Nanobody substitutions against a glutaredoxin domain-containing protein

A proline in a surface loop is the landmark of this site on a glutaredoxin domain-containing protein from Micrococcales. The starting nanobody gathers side chains from all its CDRs around that ring, while also reaching nearby strands and a helix.

Target sequence: MTPPTTMLDIPRTAHAEPEITIYGPEQCPNCEKAMGLFDRNKIAYTKITIEPGDKDHRYITEELGYTAAPVIVLTFTSGANPHTVHWGGHRMDMLMATKSLVANIRAAAEAETADEAVPVSA

Starting nanobody: QWQLVESGGGLVQAGGSLRLSCTASGFDVDFYIVGWYRQTAGNEREWVAFITFPGSKHYADSVKGRFTISRDNAKNTVYLQMNSLKPEDTAVYYCATYRIRDNGIISWGQGTPVTVSS

The two are predicted to dock like this:
């Protein structure tokens, strides 16, 4: 059994924005909260609608071990191996940490272009 | 038990194409992240591409636009279509399975050599 996931498992910055996958049933108020947060912040994700007993439902319950929607997987693709952070249920702490990560990545990208605007003396 | 078998490697002229296959047994490829890596003598394995559980495809910068990863769940097989091959693509190509629950690579194939001649 894996240790409980915390917001500390989400890095403060990364090379690129993570791929975000959201699993949940069609009627899922907490999925809507997560998607709403991501939409308002222009954060891309893929929603996979699950039905009882389908392969996606078996995957999140049997392989990942979650019983409460939404189940969210962040996939980071930089480096030699993929790295993932995942959780189940409504976790506003995890959603806010994800938002902060994406904001930091975007701010760093903006700063790199602005920082190269060293005074024209160069 | 858990096995990955690569095939499709060989000798090809620069500018040519090859299609690599990675067939899994003991697990379903659509429940894992499956990737391709390549290695030249004396160097560490270099990531090339992977396909995630929902089917998203990711590529190293050196191969973007030339290589395409895909998955056929019925055949339990992941493919790497390699186009516009260059001599620097010469390597042994390995497929590997990343398990989200273990947060790591849990299985490697035996490798299939690819040689791109100038």
């Amino acid at each position: 059994m894996t240790p409980p996931t915390t917001m500390l498992d989400i890095p403060r910055t990364a090379h690129a924005e993570p791929e975000i996958t959201i699993y949940g049933p069609e009627q899922c108020p907490n999925c809507e909260k997560a998607m709403g947060l991501f939409d308002r912040n222009k954060i891309a994700y893929t929603k996979i609608t699950i039905e009882p007993g389908d392969k996606d439902h078996r995957y999140i319950t049997e392989e990942l071990g979650y019983t409460a929607a939404p189940v969210i997987v962040l996939t980071f693709t930089s480096g030699a191996n993929p790295h993932t952070v995942h959780w189940g249920g409504h976790r506003m702490d995890m959603l806010m940490a994800t938002k902060s990560l994406v904001a930091n990545i975007r701010a760093a990208a903006e700063a790199e272009t602005a920082d190269e605007a060293v005074p024209v003396s160069a | 038990q858990w096995q990955l078998v690569e095939s499709g490697g060989g000798l090809v002229q620069a500018g040519g194409s090859l299609r690599l296959s990675c067939t899994a047994s003991g697990f379903d490829v659509d429940f894992y992240i499956v990737g391709w890596y390549r290695q030249t003598a004396g160097n560490e394995r270099e990531w090339v591409a992977f396909i995630t559980f929902p089917g998203s495809k990711h590529y190293a910068d050196s191969v973007k636009g030339r290589f395409t990863i895909s998955r056929d769940n019925a055949k339990n097989t992941v493919y790497l279509q390699m186009n516009s091959l260059k001599p620097e693509d010469t390597a042994v190509y390995y497929c590997a399975t990343y398990r989200i629950r273990d947060n790591g690579i849990i299985s490697w194939g035996q490798g299939t050599p690819v040689t791109v001649s100038s």

The structures and binding effects here are a prediction model's plausible estimates, and none has been measured. Numbering runs sequentially along each chain, without an antibody scheme. Each mutant is built on the best design so far, called the reference.

1. Y32L is predicted to reduce affinity. Binder Tyr32 in CDR1 only grazes target Glu63, yet with leucine there the complex cannot be modelled reliably. So slight a contact does not explain the loss, and tyrosine stays.

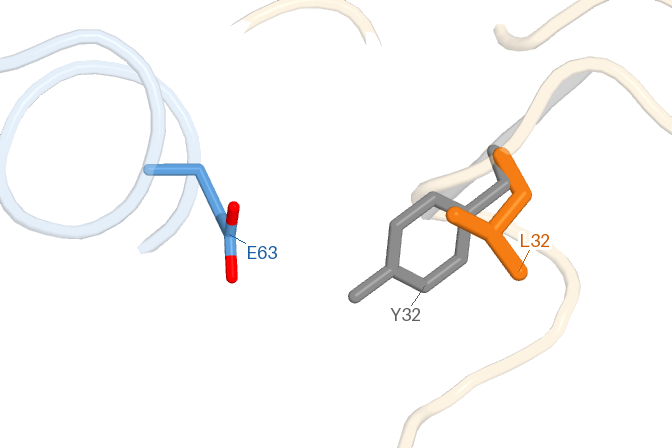
Y32L beside target Glu63, with the old side chain gray, the new one orange and the target blue. These views use one predicted model apiece and draw its polar contacts as dashes; the discussion ignores those that don't recur across predictions.

2. Relative to the reference, D30W+S56R weakens the predicted association. Binder Asp30 in CDR1 forms a salt bridge with target Lys55, and Ser56 in CDR2 hydrogen-bonds to target Glu19. The mutant has no dependable binding geometry. Losing the acid or adding bulk at either position could be responsible, even though arginine near a glutamate looks attractive on paper.

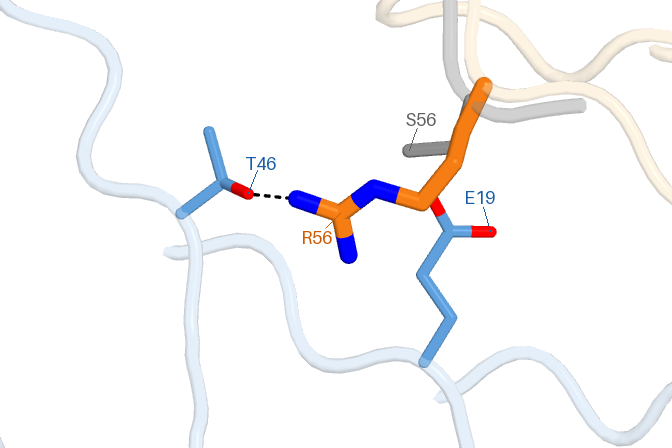
S56R with target Glu19 and Thr46.

3. With F31L+I33P, the binder is expected to bind less tightly. In CDR1, Phe31 rests against target Lys55 and Tyr59, with a backbone hydrogen bond to the latter, while Ile33 touches the landmark, target Pro82. The mutant's placement is uncertain. Leucine gives up an aromatic face and proline restricts the backbone, but their effects cannot be separated.

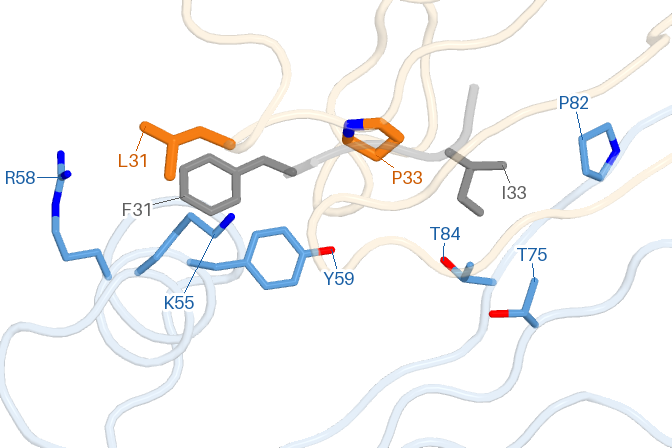
F31L+I33P among target residues including Lys55, Tyr59 and Pro82.

4. D30E+Y98F appears detrimental to predicted binding. Glutamate keeps the charge facing target Lys55. Phenylalanine keeps the ring that CDR3 Tyr98 lays against target Pro82 and Thr84, but lacks the hydroxyl for bonding to the Thr84 backbone. No trustworthy complex emerges, so the cause remains open.

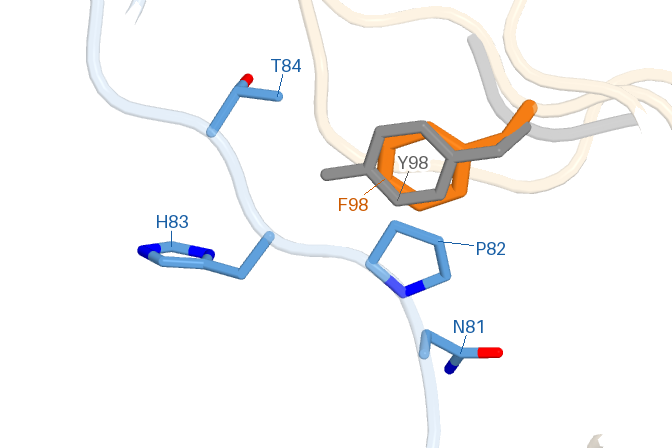
Y98F beside target Asn81, Pro82, His83 and Thr84.

5. When Y98N+I105V is introduced into the reference, modelled binding is weakened. Both CDR3 side chains shrink, one from its place against target Pro82 and Thr84, the other from target Asn81. Lost packing is plausible, though the mutant cannot be positioned well enough to check.

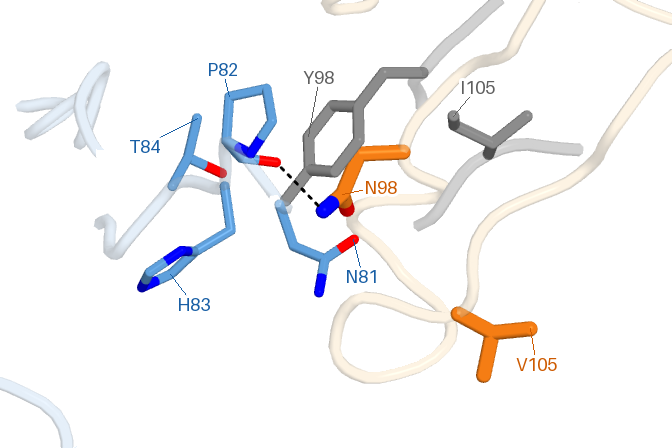
Y98N+I105V along the target stretch from Asn81 to Thr84.

6. For F53Y, predicted affinity improves over the reference. Binder Phe53 in CDR2 sits among target Tyr23, Asp56 and Tyr59. Tyrosine keeps that packing, reaches Lys55, and hydrogen-bonds to the Asp56 side chain and the backbone of Lys55 and Asp56. The hydroxyl probably helps by finding polar partners at the edge of an aromatic patch. Elsewhere, binder Tyr32 settles against target Glu63 and binder Trp47 against target Thr77, while binder Tyr98 and Asn103 lose bonds to the target Thr84 backbone. F53Y is carried forward.

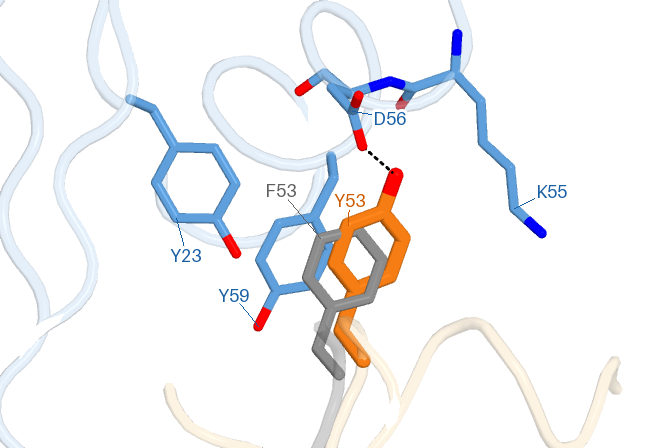
F53Y with target Tyr23, Lys55, Asp56 and Tyr59.

7. D30T+I105E comes out as affinity-reducing in the prediction. Binder Thr30 trades the salt bridge with target Lys55 for a hydrogen bond, and binder Arg99 loses its bridge to target Glu63. Position 105 has no lasting target contact before or after. Weaker charge pairing may outweigh the contacts gained nearby, although neither substitution is tested alone.

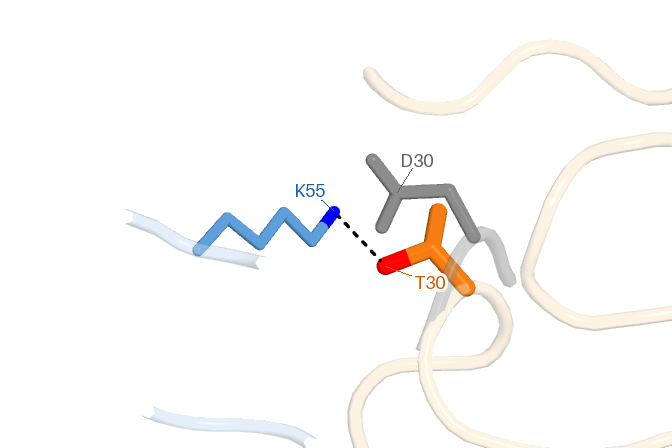
D30T opposite target Lys55.

8. Compared with the reference, D28T leaves the predicted association about the same. Neither side chain at this CDR1 position holds on to the target, which fits the result. Binder Ile100 gains a backbone hydrogen bond to target His86 without evident benefit, and the reference stays.

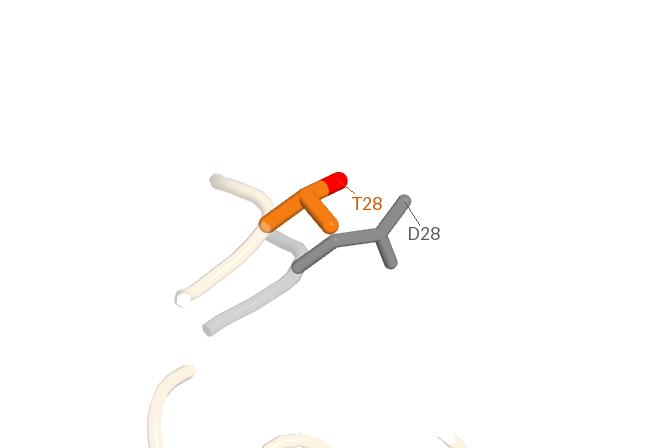
D28T, with no target residue near enough to show.

9. With R99D, expect looser binding. Binder Arg99 in CDR3 lies against target Glu63 and forms a salt bridge with it. Aspartate makes no persistent contact, presumably because it is short and shares the glutamate's charge. New hydrogen bonds from its neighbours to target Pro82 and Thr84 do not seem to compensate.

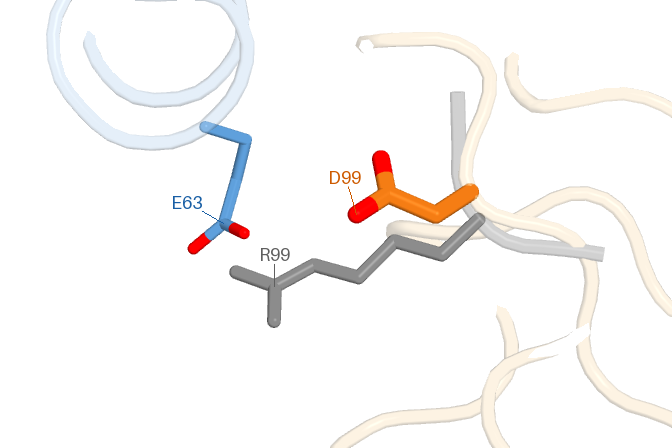
R99D near target Glu63.

10. H58Y looks detrimental to binding in the model. Binder His58 in CDR2 hydrogen-bonds to target Glu19 and nestles against Glu19 and Thr77. Tyrosine keeps all of this and adds target Thr75, so the contacts do not account for the decline.

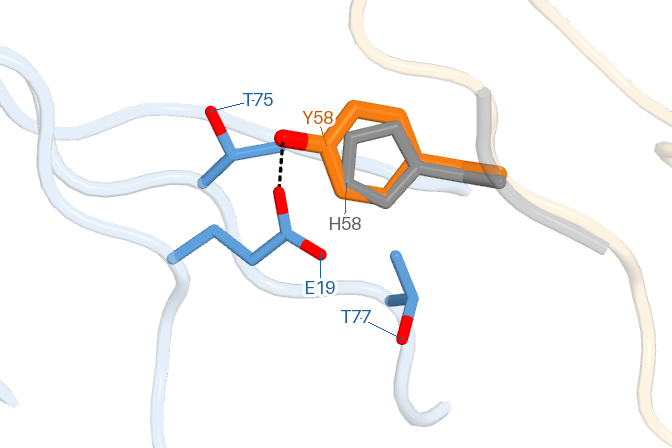
H58Y with target Glu19, Thr75 and Thr77.

11. When R99H goes into the reference, predicted binding weakens. Histidine, like aspartate, fails to engage target Glu63. Because histidine is mostly neutral, repulsion cannot explain both mutants. The likelier common cause is the loss of arginine's reach and positive charge.

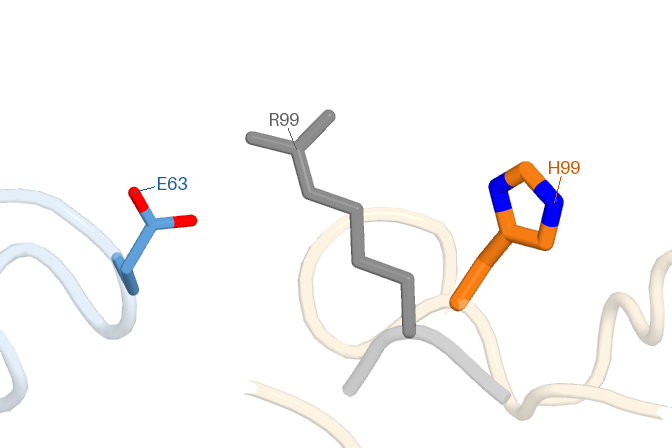
R99H near target Glu63.

12. D30E+I100V has better computed affinity than the reference. The longer binder Glu30 keeps the salt bridge to target Lys55 and now also packs against it. In CDR3, Val100 retains isoleucine's contacts with target Leu64, Thr84 and His86, and adds a backbone hydrogen bond to His86. That bond also appears with D28T, without a gain, and neither substitution can take sole credit here. Both are carried forward.

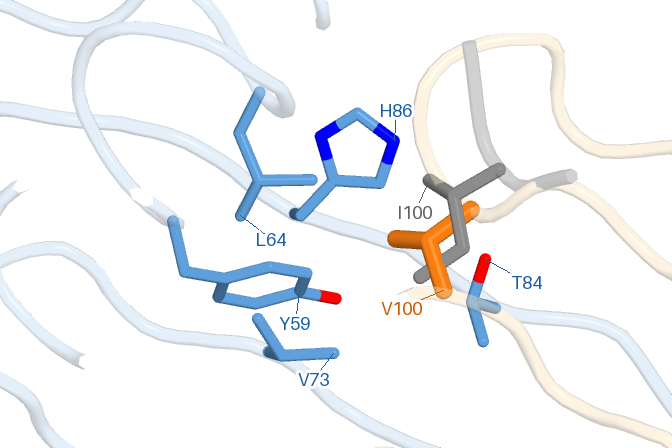
I100V among target Tyr59, Leu64, Val73, Thr84 and His86.

13. H58Q is predicted to be strongly affinity-reducing. Glutamine still touches target Glu19 and Thr77, but its hydrogen bond goes to Thr77 instead of Glu19. Binder Trp47 also loses its bond to the target Gly79 backbone. These losses may explain why glutamine costs so much, but tyrosine keeps the Glu19 bond and still falls short, suggesting that histidine's particular fit matters too.

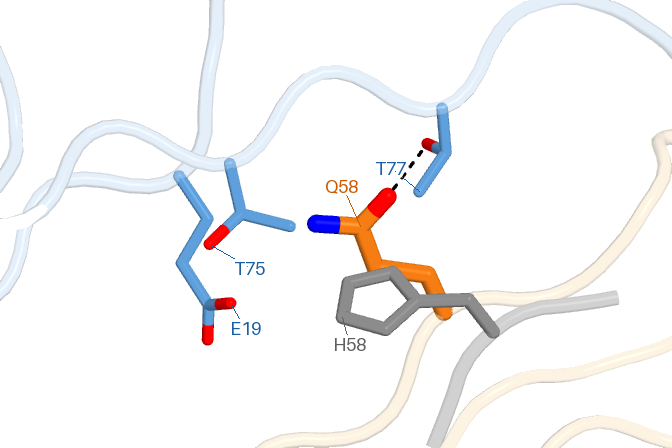
H58Q with target Glu19, Thr75 and Thr77.

14. Relative to the reference, F31I+V100H greatly weakens the modelled association. Binder residue 31 shifts its contact from target Lys55 to Glu63. Binder His100 still meets target Leu64, Thr84 and His86, but exchanges the backbone bond to His86 for hydrogen bonds to Tyr59 and Thr84. A larger polar ring may suit this partly hydrophobic spot poorly, though F31I could contribute as well.

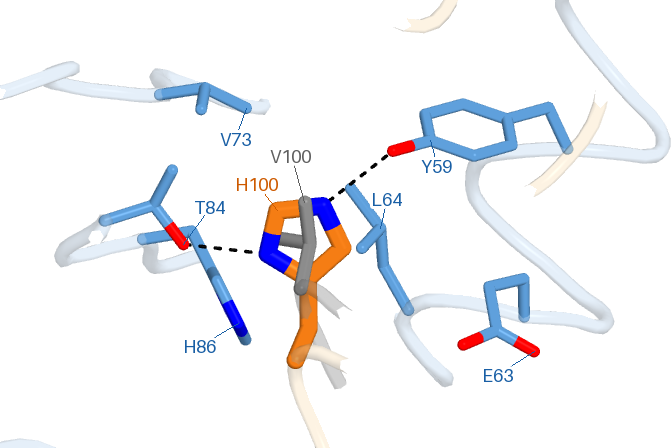
V100H among target residues including Tyr59, Leu64, Thr84 and His86.

15. With Y98I, the binder is expected to bind more tightly. In the current reference, Tyr98 touches target Pro82, His83 and Thr84 and hydrogen-bonds to Thr84. Isoleucine keeps only Pro82. Meanwhile, binder Val100 gains a backbone bond to target Thr84, binder Trp47 meets target Asn81, and binder Phe31 meets target Glu63. The Arg99 salt bridge and some packing are lost. A compact, branched hydrophobe may let CDR3 lie better along the target strand, something the earlier phenylalanine and asparagine might not offer. Y98I is carried forward.

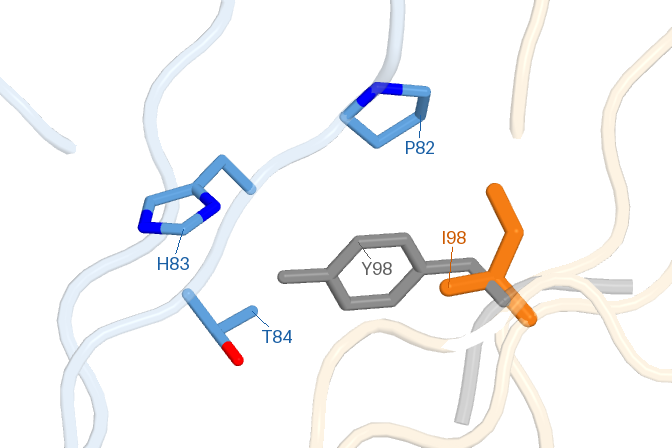
Y98I beside target Pro82, His83 and Thr84.

16. R101F appears inconsequential for predicted binding. Binder Arg101 in CDR3 hydrogen-bonds to the backbone of target Glu62 and Glu63, whereas phenylalanine leans on target Thr2 and Leu64. Both keep a backbone bond to target His86. Polar contacts seem to be traded evenly for packing, and arginine stays.

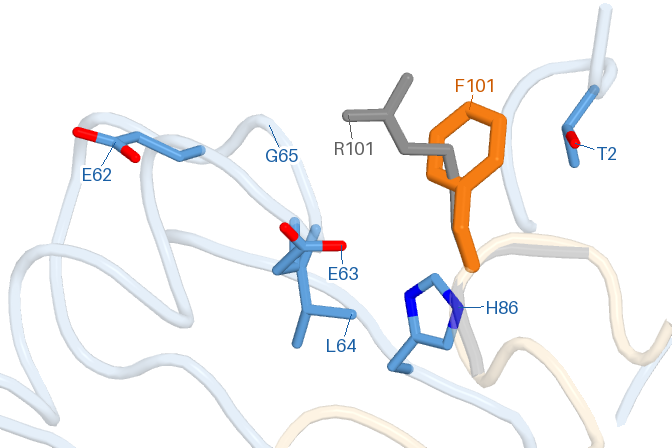
R101F with target residues including Thr2, Glu62, Glu63, Leu64 and His86.

17. When F31K is introduced, computed binding is essentially unchanged. Binder Phe31 touches target Lys55 and Glu63. Lysine gives up Lys55 but forms a salt bridge with Glu63, which plausibly balances the loss. The reference is kept.

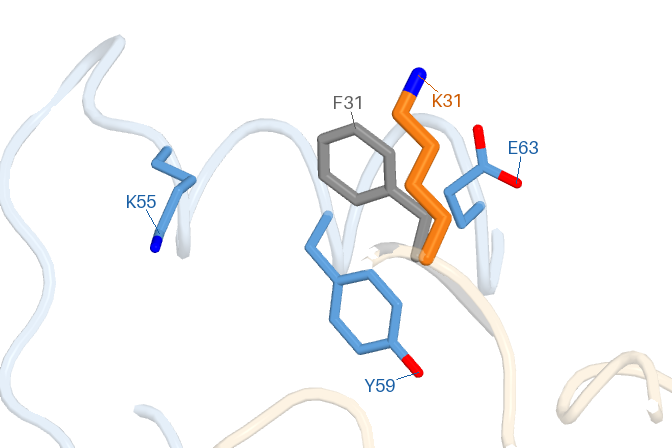
F31K with target Lys55, Tyr59 and Glu63.

The best design overall is D30E+F53Y+Y98I+I100V. It is predicted to bind far better than the start, with a confidently modelled interface.

Final sequence: QWQLVESGGGLVQAGGSLRLSCTASGFDVEFYIVGWYRQTAGNEREWVAFITYPGSKHYADSVKGRFTISRDNAKNTVYLQMNSLKPEDTAVYYCATIRVRDNGIISWGQGTPVTVSS

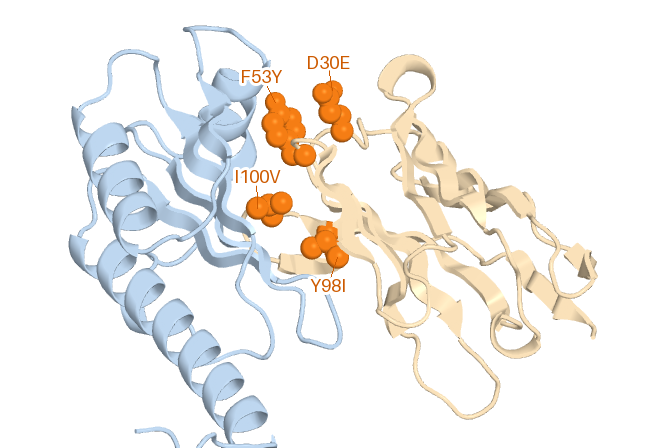
The final complex, with the target pale blue, the binder pale orange and the substituted side chains as orange spheres.

So what does this target want? Along its helix, the predictions favor tyrosine at binder position 53, combining ring packing with hydrogen bonds to target Lys55 and Asp56, and an acid at position 30 facing Lys55. Position 31 accepts phenylalanine or lysine.

In CDR3, they favor compact hydrophobes: Ile98 on target Pro82, and valine at 100, tested only alongside Glu30, against target Leu64. Backbone hydrogen bonds tie this loop to target Thr84 and His86, while position 101 takes arginine or phenylalanine. Binder Ile33 and Phe50 complete the packing around Pro82, and Ser56 and His58 hold target Glu19.

The predictions argue against tyrosine or glutamine at binder position 58, leucine at 32, and aspartate or histidine at 99, even though the final design lacks the Arg99 salt bridge. Removing the acid at 30 or putting histidine at 100 also looks risky, though that evidence comes only from double mutants.